Questions and answers on an antibody Fv against an NTF2 fold domain-containing protein

The target is an NTF2 fold domain-containing protein from Burkholderiales, and the binder is an antibody Fv with a heavy chain (HC) and a light chain (LC), each numbered sequentially as shown.

Target sequence: MEISNIVHSEKMAAELAEVYIANIYGQKAAERQKPYLVTQVDGYWQVIGGMHKRQLGGTFEIHIAKDDGSILQLIHSR

Starting design: VH: EVQLVESGGGLVQPGGSLRLSCAASGFTFSSYSMSWVRQAPGKGLEWVATIYNSGGSTYYLDSVKGRFTISRDSSKNTLYLQMNSLRAEDTAVYYCAPQRHSRFQYWGQGTLVTVSS VL: DIQMTQSPSSLSASVGDRVTITCKASQNVFKLVAWYQQKPGKAPKTLIYLASRLHTGVPSRFSGSGSGTDFTLTISSLQPEDFATYFCLQSLATPYTFGQGTKVEIK

Modelled complex:
């Protein structure tokens, strides 16, 4: 049995993005950019970190495959 | 048919300036991040700078930060690299490379920048 | 910064040989590795992206594998047009970094 569409919701996409960003840039970076903007695109989720007042540094944009949750692209200003 | 034509390279003295251009056609320019990648004679590839889709955030190699400015003009489908305070170590062929999903999808043929007294 | 270390730096091989080139990342880059081919005086060509996906128009004798820190480019049966220099690239984090290159030469 082959499992696909593992990342099946906006909620799961946002949660997985948080895990990725926390592990790559640190927990505080992930928390400071909430709430995330999640957009469904053909084949993947686009998750973008939020810009808040007094936040220093940039925001992330991550593309997460719907099928298996793998990172397709990651951009973060630092 | 994708075309990427770099121009603006040449011979310049240390401390000088050059502006590179990359005219693009055959793809939806606004849907790609755009990068410059350089190669010194006889050496490997080195990423220089990237600009997001729609003229967004910019990123630079540390050694060029503050001297080089990447920009794009979507109305002309053109990527630019303004290079100021040039140094001998900036001597290289500079390639224009549209980027999508973790690859440089297309590559131009490059334009040579030579920084020499 | 993430460092990409290729091995070998060069190799000699005959037409028909199986060739394997490795690239090691200094930290987990997931599958965000691409492979490029470059012939003297020419622009690079994209071969593989996302560690294992074949770029459009690339012959099926090229394949890529790996995730995390260890990545491999394989040419299953070397052809005359495959003598070139090969580079890996990580694109997890800026500065994006290439391996130092592997030159594949005729034995």
């Amino acid at each position: 049995m082959e499992i696909s569409n593992i990342v099946h919701s906006e909620k799961m996409a946002a949660e997985l993005a948080e895990v990725y960003i926390a592990n790559i840039y640190g927990q505080k970076a992930a928390e400071r950019q909430k709430p995330y903007l999640v957009t469904q695109v053909d084949g993947y989720w686009q998750v973008i970190g939020g810009m808040h007042k007094r936040q220093l540094g940039g925001t992330f944009e991550i593309h997460i495959a719907k099928d298996d949750g793998s990172i397709l692209q990651l951009i973060h200003s630092r | 048919e994708v075309q990427l034509v770099e121009s603006g390279g040449g011979l310049v003295q240390p401390g000088g300036s050059l502006r590179l251009s990359c005219a693009a056609s055959g793809f939806t320019f606004s849907s790609y991040s755009m990068s410059w990648v350089r190669q010194a004679p006889g050496k490997g590839l080195e990423w220089v700078a990237t600009i997001y889709n729609s003229g967004g955030s910019t990123y630079y190699l540390d050694s060029v930060k503050g001297r080089f400015t990447i920009s794009r003009d979507s109305s002309k489908n053109t990527l630019y690299l303004q290079m100021n305070s040039l140094r001998a170590e900036d001597t290289a062929v500079y390639y224009c490379a549209p980027q999508r999903h973790s690859r440089f999808q297309y590559w131009g043929q490059g334009t040579l920048v030579t920084v020499s007294s | 910064d993430i460092q990409m270390t290729q091995s070998p730096s060069s190799l000699s091989a005959s037409v028909g040989d199986r060739v394997t080139i490795t690239c090691k990342a200094s930290q987990n880059v997931f599958k965000l590795v691409a492979w490029y081919q470059q012939k003297p005086g020419k622009a690079p060509k994209t071969l593989i992206y996302l560690a294992s996906r074949l770029h459009t128009g690339v012959p099926s004798r090229f394949s890529g594998s790996g995730s995390g820190t260890d990545f491999t480019l394989t040419i299953s049966s070397l052809q005359p047009e495959d003598f070139a220099t090969y580079f890996c690239l990580q694109s997890l984090a800026t500065p994006y970094t290439f391996g130092q290159g592997t030159k594949v030469e005729i034995k």

Every structure and every outcome below is computed, a prediction resting on a model's interface score, and nothing here has been measured.

Q: The starting design is the first parent. In its third HC loop, His101 sits against target Tyr44 and Leu72, and its backbone hydrogen-bonds to target Gln73. In the first LC loop, Leu32 rests on target Ile71. What happens with the substitutions HC His101Gln and LC Leu32Val together?

A: The design is far inferior by the score, and the parent stays. The model settles on no reliable placement for either new residue, so there are no new contacts to read. One possible reason is that glutamine lacks the aromatic ring of histidine, but the pair cannot be separated.

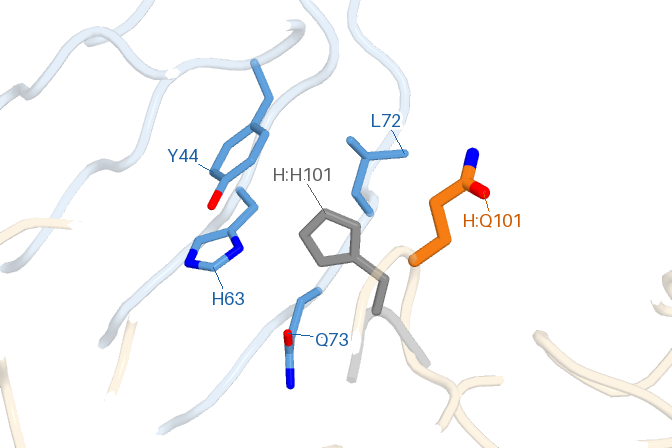
Close-up of HC His101Gln with target Tyr44, His63, Leu72 and Gln73; the old side chain is gray, the new one orange and the target's residues blue. Throughout, dashed lines are the polar contacts of just the one model drawn; some don't hold up in repeat predictions, and the text doesn't count them.

Q: HC Tyr52, in the second HC loop, lies against target Ile75, while LC Leu50, in the second LC loop, covers target Leu72. How does a design with HC Tyr52Trp and LC Leu50Pro compare with the parent?

A: It is a far poorer predicted binder, and neither substitution is kept. Again the model gives no trustworthy position for the new side chains. Proline is stiffer than leucine and may disturb the LC loop, though the tryptophan could equally be at fault.

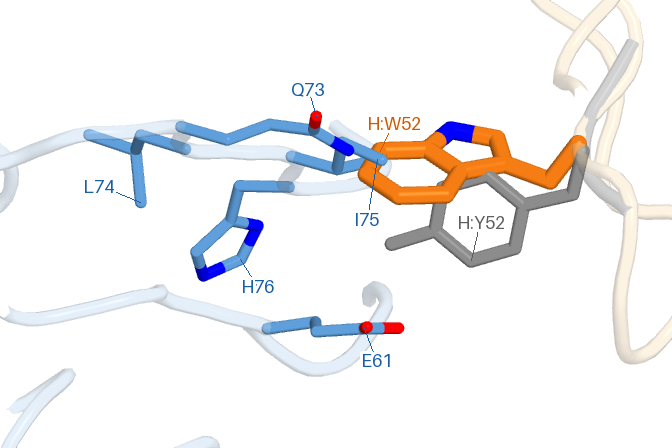
Close-up of HC Tyr52Trp, laid onto the earlier design's pose, with target Glu61, Gln73, Leu74, Ile75 and His76.

Q: LC Ala93 sits in the third LC loop and makes no lasting contact with the target. What does the single substitution LC Ala93Val do?

A: By the score this design is superior to the parent, and it becomes the new parent, with Val93 carried forward. Val93 lightly brushes target Tyr25 and Leu74. The pose also shifts, and HC His101 now reaches target His63. Valine is larger and more water-shunning than alanine, which probably helps it meet these neighbors.

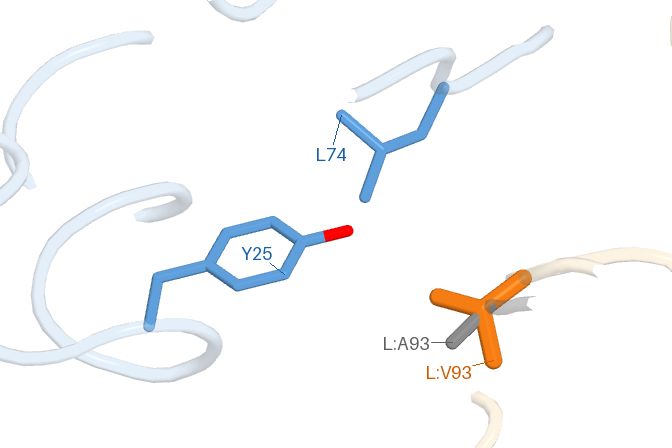
Close-up of LC Ala93Val with target Tyr25 and Leu74.

Q: Two neighbors in the first LC loop change next, as LC Phe30Ile and LC Leu32Lys. Phe30 sits among target Tyr20, Ile24 and Ile71, and Leu32 also rests on Ile71. Where does this design land?

A: Far below the parent, which is retained. Neither new residue has a position the model can vouch for. Lysine's charge seems a poor match for greasy Ile71, but the isoleucine may share the blame.

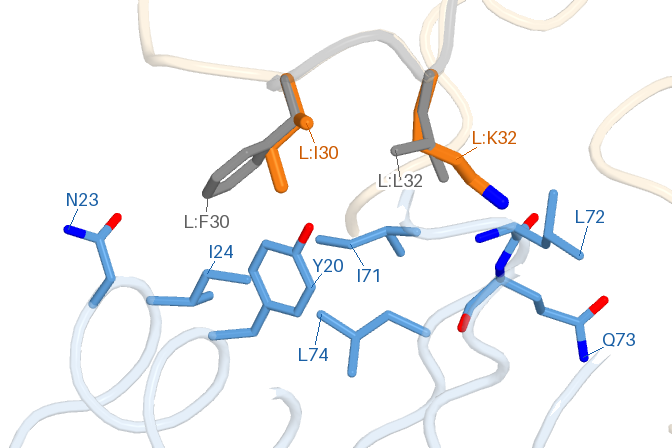
Close-up of LC Phe30Ile and LC Leu32Lys, laid onto the earlier design's pose, with target Tyr20, Asn23, Ile24, Ile71, Leu72, Gln73 and Leu74.

Q: In the parent, HC His101 touches target Tyr44, His63, Leu72 and Gln73 and hydrogen-bonds to His63. LC Arg53, in the second LC loop, forms a salt bridge with target Asp68. What follows from HC His101Asn with LC Arg53Ala?

A: The design is inferior by the score, so the parent is unchanged. Asn101 keeps only a backbone hydrogen bond to target Gln73, and Ala53 makes no stable contact. The pose moves, and HC Tyr59 gains a side-chain hydrogen bond to the backbone of target Thr59, which evidently does not compensate. Asparagine is smaller and not aromatic, and alanine has no charge to pair with Asp68; either loss could matter.

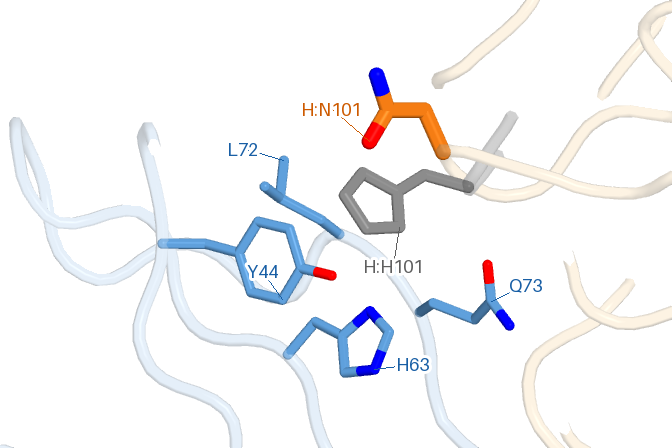
Close-up of HC His101Asn with target Tyr44, His63, Leu72 and Gln73.

Q: LC Phe30 still sits against target Tyr20, Ile24 and Ile71, and LC Thr94, in the third LC loop, has no consistent partner. How does the design with LC Phe30Val and LC Thr94Glu fare?

A: It is a far poorer predicted binder, and the parent remains. Val30 only grazes target Ile24 and Ile71, and Glu94 only grazes His76. Across the interface, HC His101 loses its contacts with target Tyr44 and His63. Valine is likely too small to fill the space of phenylalanine, although the glutamate may contribute.

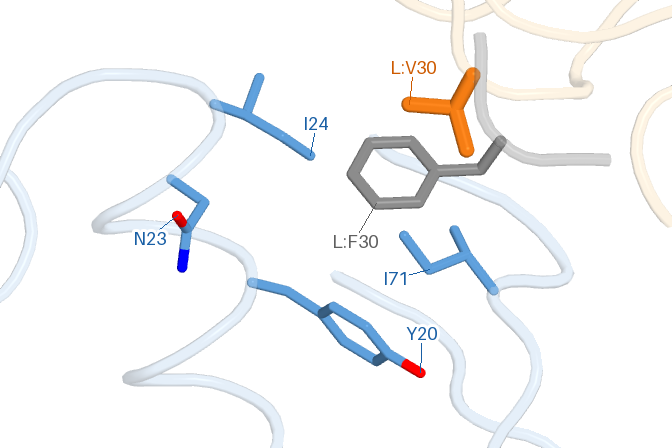
Close-up of LC Phe30Val with target Tyr20, Asn23, Ile24 and Ile71.

Q: HC Ser57, in the second HC loop, has no settled contact with the target at this stage, while LC Phe30 keeps its place by target Tyr20, Ile24 and Ile71. What do HC Ser57Pro and LC Phe30Leu give together?

A: A design far inferior by the score, which leaves the parent in place. Neither new residue is placed with confidence. Leucine is greasy but lacks the aromatic ring, which may count here; proline at position 57 is an equally open suspect.

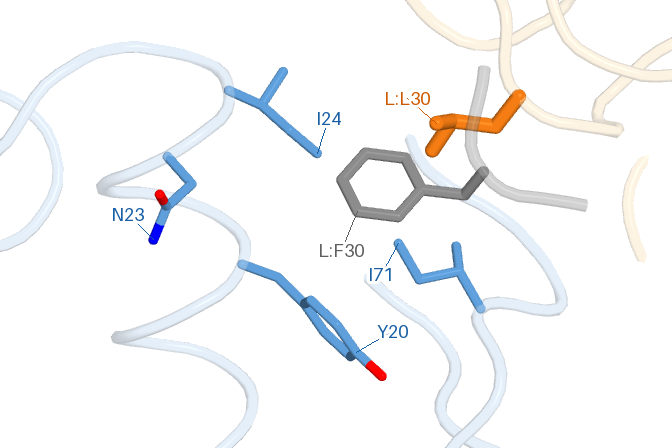
Close-up of LC Phe30Leu with target Tyr20, Asn23, Ile24 and Ile71.

Q: HC Ser33, in the first HC loop, makes no firm contact with the target. HC Ser102, in the third, uses its side chain to hydrogen-bond to the backbone of target Leu72. What do HC Ser33Thr and HC Ser102Gly change?

A: Almost nothing: the design is level with the parent, and neither substitution is carried forward. Thr33 also finds no firm partner, and Gly102 merely skims Leu72. Glycine has no side chain to make the old hydrogen bond, so that bond may add little, unless the threonine hides a cost.

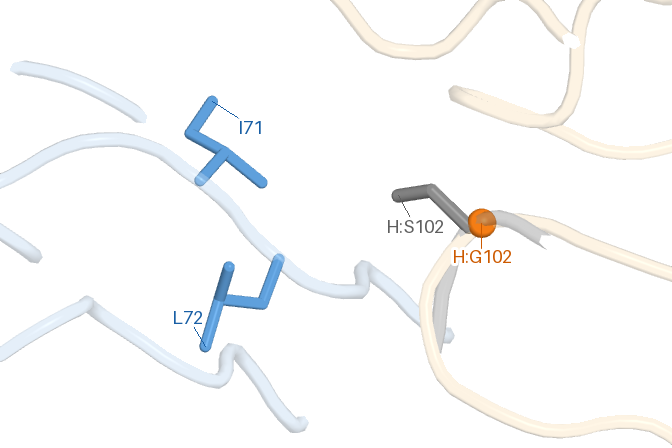
Close-up of HC Ser102Gly with target Ile71 and Leu72.

Q: In the second HC loop, Tyr52 lies against target Gln73 and Ile75, and neighboring Asn53 has no steady partner. How does the design with HC Tyr52Thr and HC Asn53Thr score?

A: It is a better predicted binder and becomes the new parent, so both threonines are carried forward. Thr52 still meets target Ile75, while Thr53 hydrogen-bonds to Glu61 through both its backbone and its side chain. In the shifted pose, HC Ser33 bonds to target Gln73, and the side chain of HC Ser57 bonds to the backbone of Thr59. HC His101 gives up target Tyr44 and His63. The smaller Thr52 may let the loop sit closer, but the two substitutions are not tested apart.

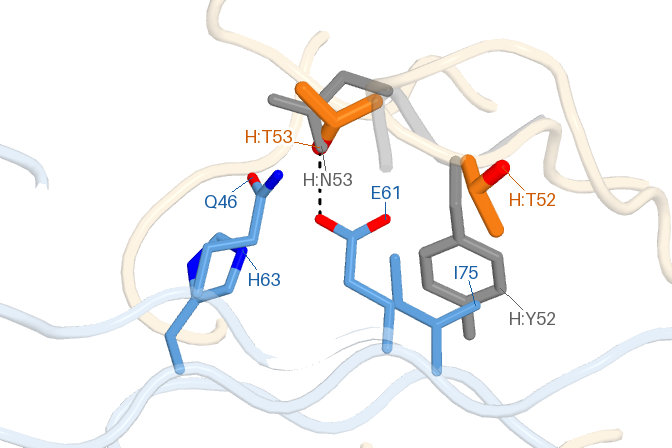
Close-up of HC Tyr52Thr and HC Asn53Thr, the old binder laid onto the new pose, with target Gln46, Glu61, His63 and Ile75.

Q: HC Tyr59, in the second HC loop, touches target Ile75, His76 and Ser77, and its side chain hydrogen-bonds to His76 and to the backbone of Thr59. LC Leu32 lies on target Ile71 and Leu74. What is the effect of HC Tyr59Phe with LC Leu32Tyr?

A: This design is far inferior by the score, and the parent stands. Phe59 touches the same three residues but makes neither hydrogen bond, and Tyr32 keeps only Ile71. Contacts from HC Thr52 and LC Leu50 vanish too. Phenylalanine lacks the hydroxyl of tyrosine, a likely part of the loss, though the bulkier Tyr32 may also do harm.

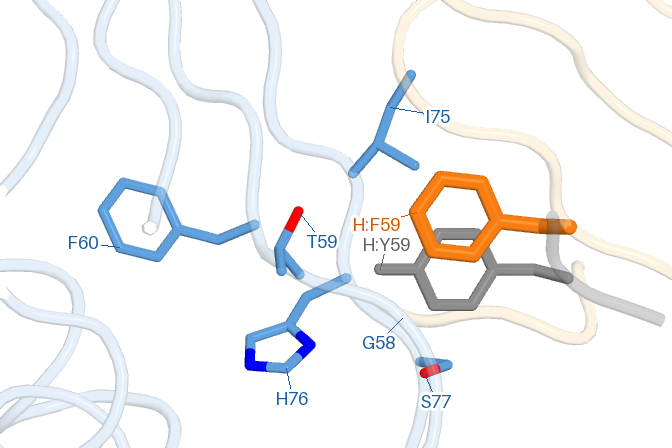
Close-up of HC Tyr59Phe with target Gly58, Thr59, Phe60, Ile75, His76 and Ser77.

Q: HC Thr53 hydrogen-bonds to target Glu61, and HC Ser57 sits by target Gly58 while its side chain bonds to the backbone of Thr59. Can HC Thr53Arg and HC Ser57Arg do as well?

A: Not by the score, which puts the design below the parent; the threonine and serine stay. Arg53 bonds to target Tyr44 and Gln46 instead of Glu61. Arg57 reaches Ile48, Gly49 and Thr59. Meanwhile HC Thr52 loses Ile75 and HC Tyr59 loses its bond to His76. The long arginines perhaps win their contacts at the neighbors' expense.

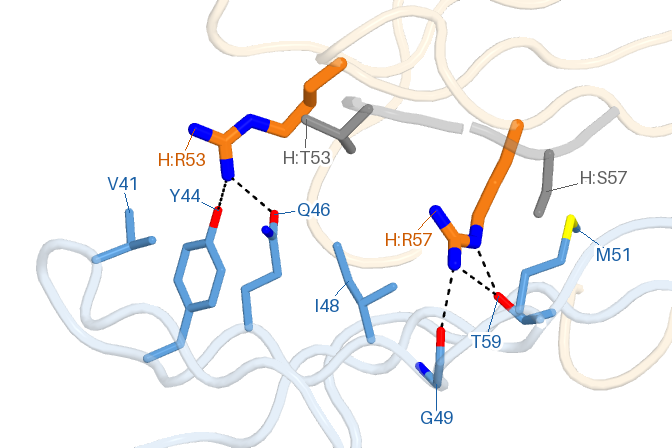
Close-up of HC Ser57Arg and HC Thr53Arg with target Val41, Tyr44, Gln46, Ile48, Gly49, Met51 and Thr59.

Q: HC Ser57 still contacts target Gly58 and bonds to the backbone of Thr59. What does HC Ser57Pro do on its own?

A: It makes a far poorer predicted binder, and since nothing else changes, the drop belongs to this substitution. The parent is kept. Pro57 scarcely meets target Gly58 and Thr59, and HC Thr53 loses its backbone bond to Glu61. Proline has no hydroxyl and is rigid, which probably explains both losses.

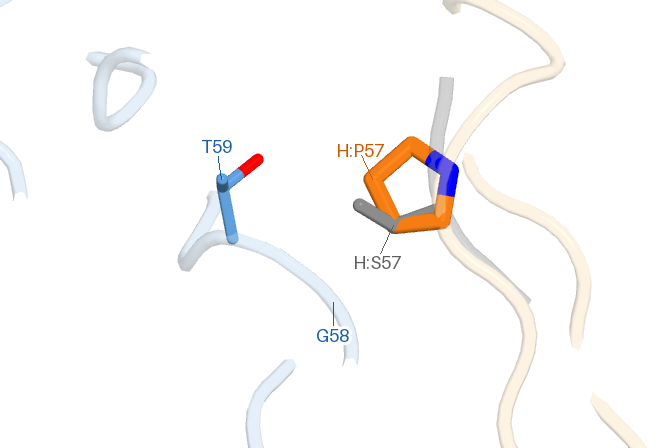
Close-up of HC Ser57Pro with target Gly58 and Thr59.

Q: HC His101 now rests on target Leu72, with its backbone bonded to Gln73. LC Leu92, in the third LC loop, sits against target Ile24 and Leu74, with its backbone bonded to Tyr25. What do HC His101Tyr and LC Leu92Val bring?

A: The score rates this design superior, and it becomes the parent, with both substitutions carried forward. Tyr101 touches target Tyr44 as well as Leu72 and keeps the backbone bond to Gln73. Val92 keeps its backbone bond to Tyr25 but loses the greasy contacts. HC Arg100 gains a hydrogen bond to Tyr44. The larger aromatic ring of tyrosine plausibly helps, though its share is not isolated.

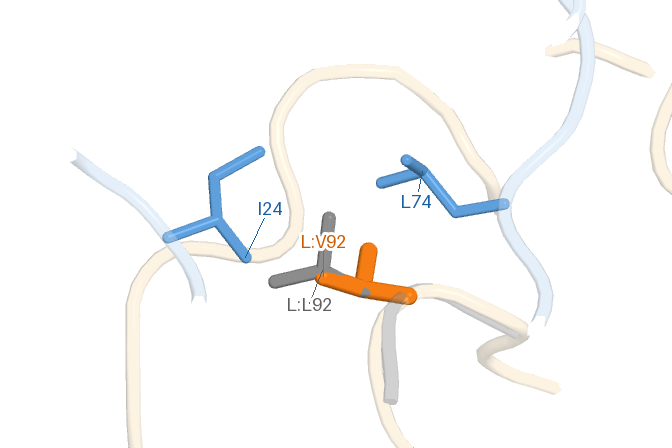
Close-up of LC Leu92Val with target Ile24 and Leu74.

Q: HC Thr52 rests on target Ile75, and LC Val92 meets the target only through its backbone bond to Tyr25. How does a design with HC Thr52Phe and LC Val92Leu rank?

A: Below the parent, which is retained. Phe52 spreads over target Ile48, Thr59, Phe60, Glu61 and Ile75, and Leu92 regains Ile24. In exchange, HC Ser57 loses Gly58 and LC Leu32 loses Leu74. The added contacts outnumber those lost, so they do not explain the result.

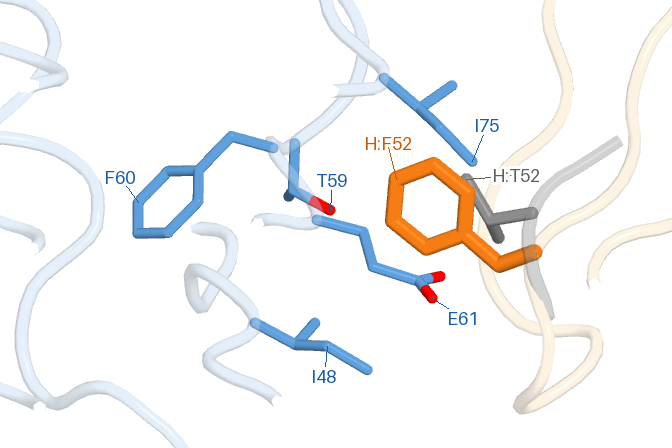
Close-up of HC Thr52Phe with target Ile48, Thr59, Phe60, Glu61 and Ile75.

Q: HC Thr52 still touches target Ile75. LC Thr94 now lies against target His76 and hydrogen-bonds to its backbone through both side chain and backbone. What happens with HC Thr52Glu and LC Thr94Glu?

A: The design is a poorer predicted binder, and both threonines remain. Glu52 bonds to the backbone of target Glu61 but brings its negative charge close to that residue's own. Glu94 keeps the bonds to His76 and adds contact with Ile75. Repulsion between Glu52 and Glu61 is the likeliest cost.

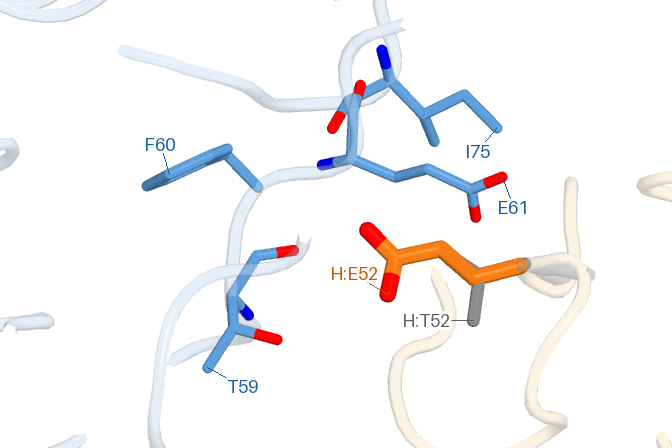
Close-up of HC Thr52Glu with target Thr59, Phe60, Glu61 and Ile75.

Q: HC Thr52 keeps its contact with target Ile75, and HC Tyr101 touches Tyr44 and Leu72 with its backbone bonded to Gln73. What is the result of HC Thr52Val and HC Tyr101Pro?

A: A design far inferior by the score, so the parent holds. Val52 touches target Glu61 and Ile75, but Pro101 keeps only Leu72. Neighboring HC Gln99 and Arg100 pick up backbone bonds to Gln73 without rescuing the score. Proline lacks the aromatic ring of tyrosine, probably a real loss here.

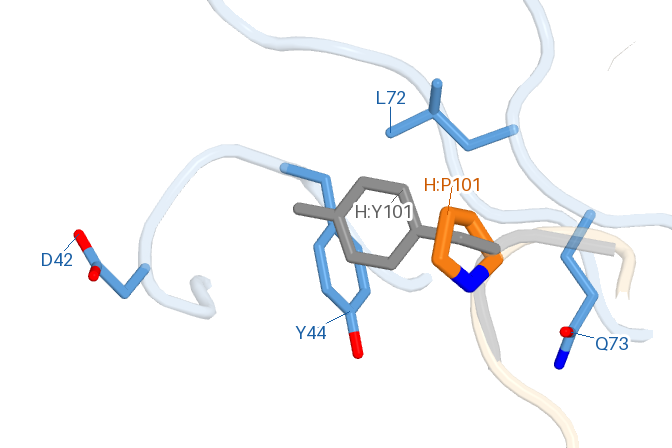
Close-up of HC Tyr101Pro with target Asp42, Tyr44, Leu72 and Gln73.

The overall best is therefore the design with HC Tyr52Thr, Asn53Thr and His101Tyr and LC Leu92Val and Ala93Val, which is far superior to the starting design by the score.

Final design: VH: EVQLVESGGGLVQPGGSLRLSCAASGFTFSSYSMSWVRQAPGKGLEWVATITTSGGSTYYLDSVKGRFTISRDSSKNTLYLQMNSLRAEDTAVYYCAPQRYSRFQYWGQGTLVTVSS VL: DIQMTQSPSSLSASVGDRVTITCKASQNVFKLVAWYQQKPGKAPKTLIYLASRLHTGVPSRFSGSGSGTDFTLTISSLQPEDFATYFCLQSVVTPYTFGQGTKVEIK

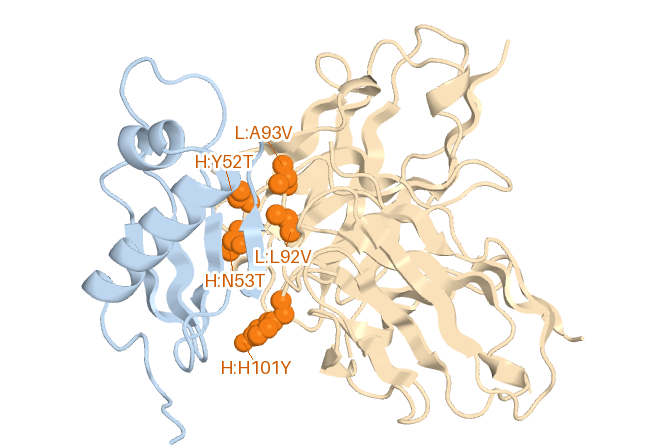
The whole final complex, with the target pale blue, the binder pale orange and the side chains that differ from the start as orange spheres.

Q: What does this target want from a binder, as far as the predictions go?

A: In the second HC loop, they favor small, hydroxyl-bearing side chains: Thr52 by target Ile75, Thr53 bonded to Glu61, and Ser57 by Gly58 and Thr59. Proline at 57 is the clearest thing to avoid, since it fails alone. Larger or negatively charged residues at 52 and arginines at 53 and 57 also score worse, always in pairs. Tyr59 appears to need its hydroxyl as well as its ring.

In the third HC loop, position 101 favors an aromatic residue, best as tyrosine, near target Tyr44 and Leu72; glutamine, asparagine and proline all accompany losses.

On the LC, keep Phe30 against target Ile24 and Leu32 against Ile71 and Leu74. Every replacement tried at either position scores far worse, though never alone. A modest greasy residue suits position 93, where valine helps by itself. Valine at 92 is acceptable alongside HC Tyr101, but its own effect is unresolved. Above all, the predictions favor contacts that leave their neighbors in place over sheer number of contacts.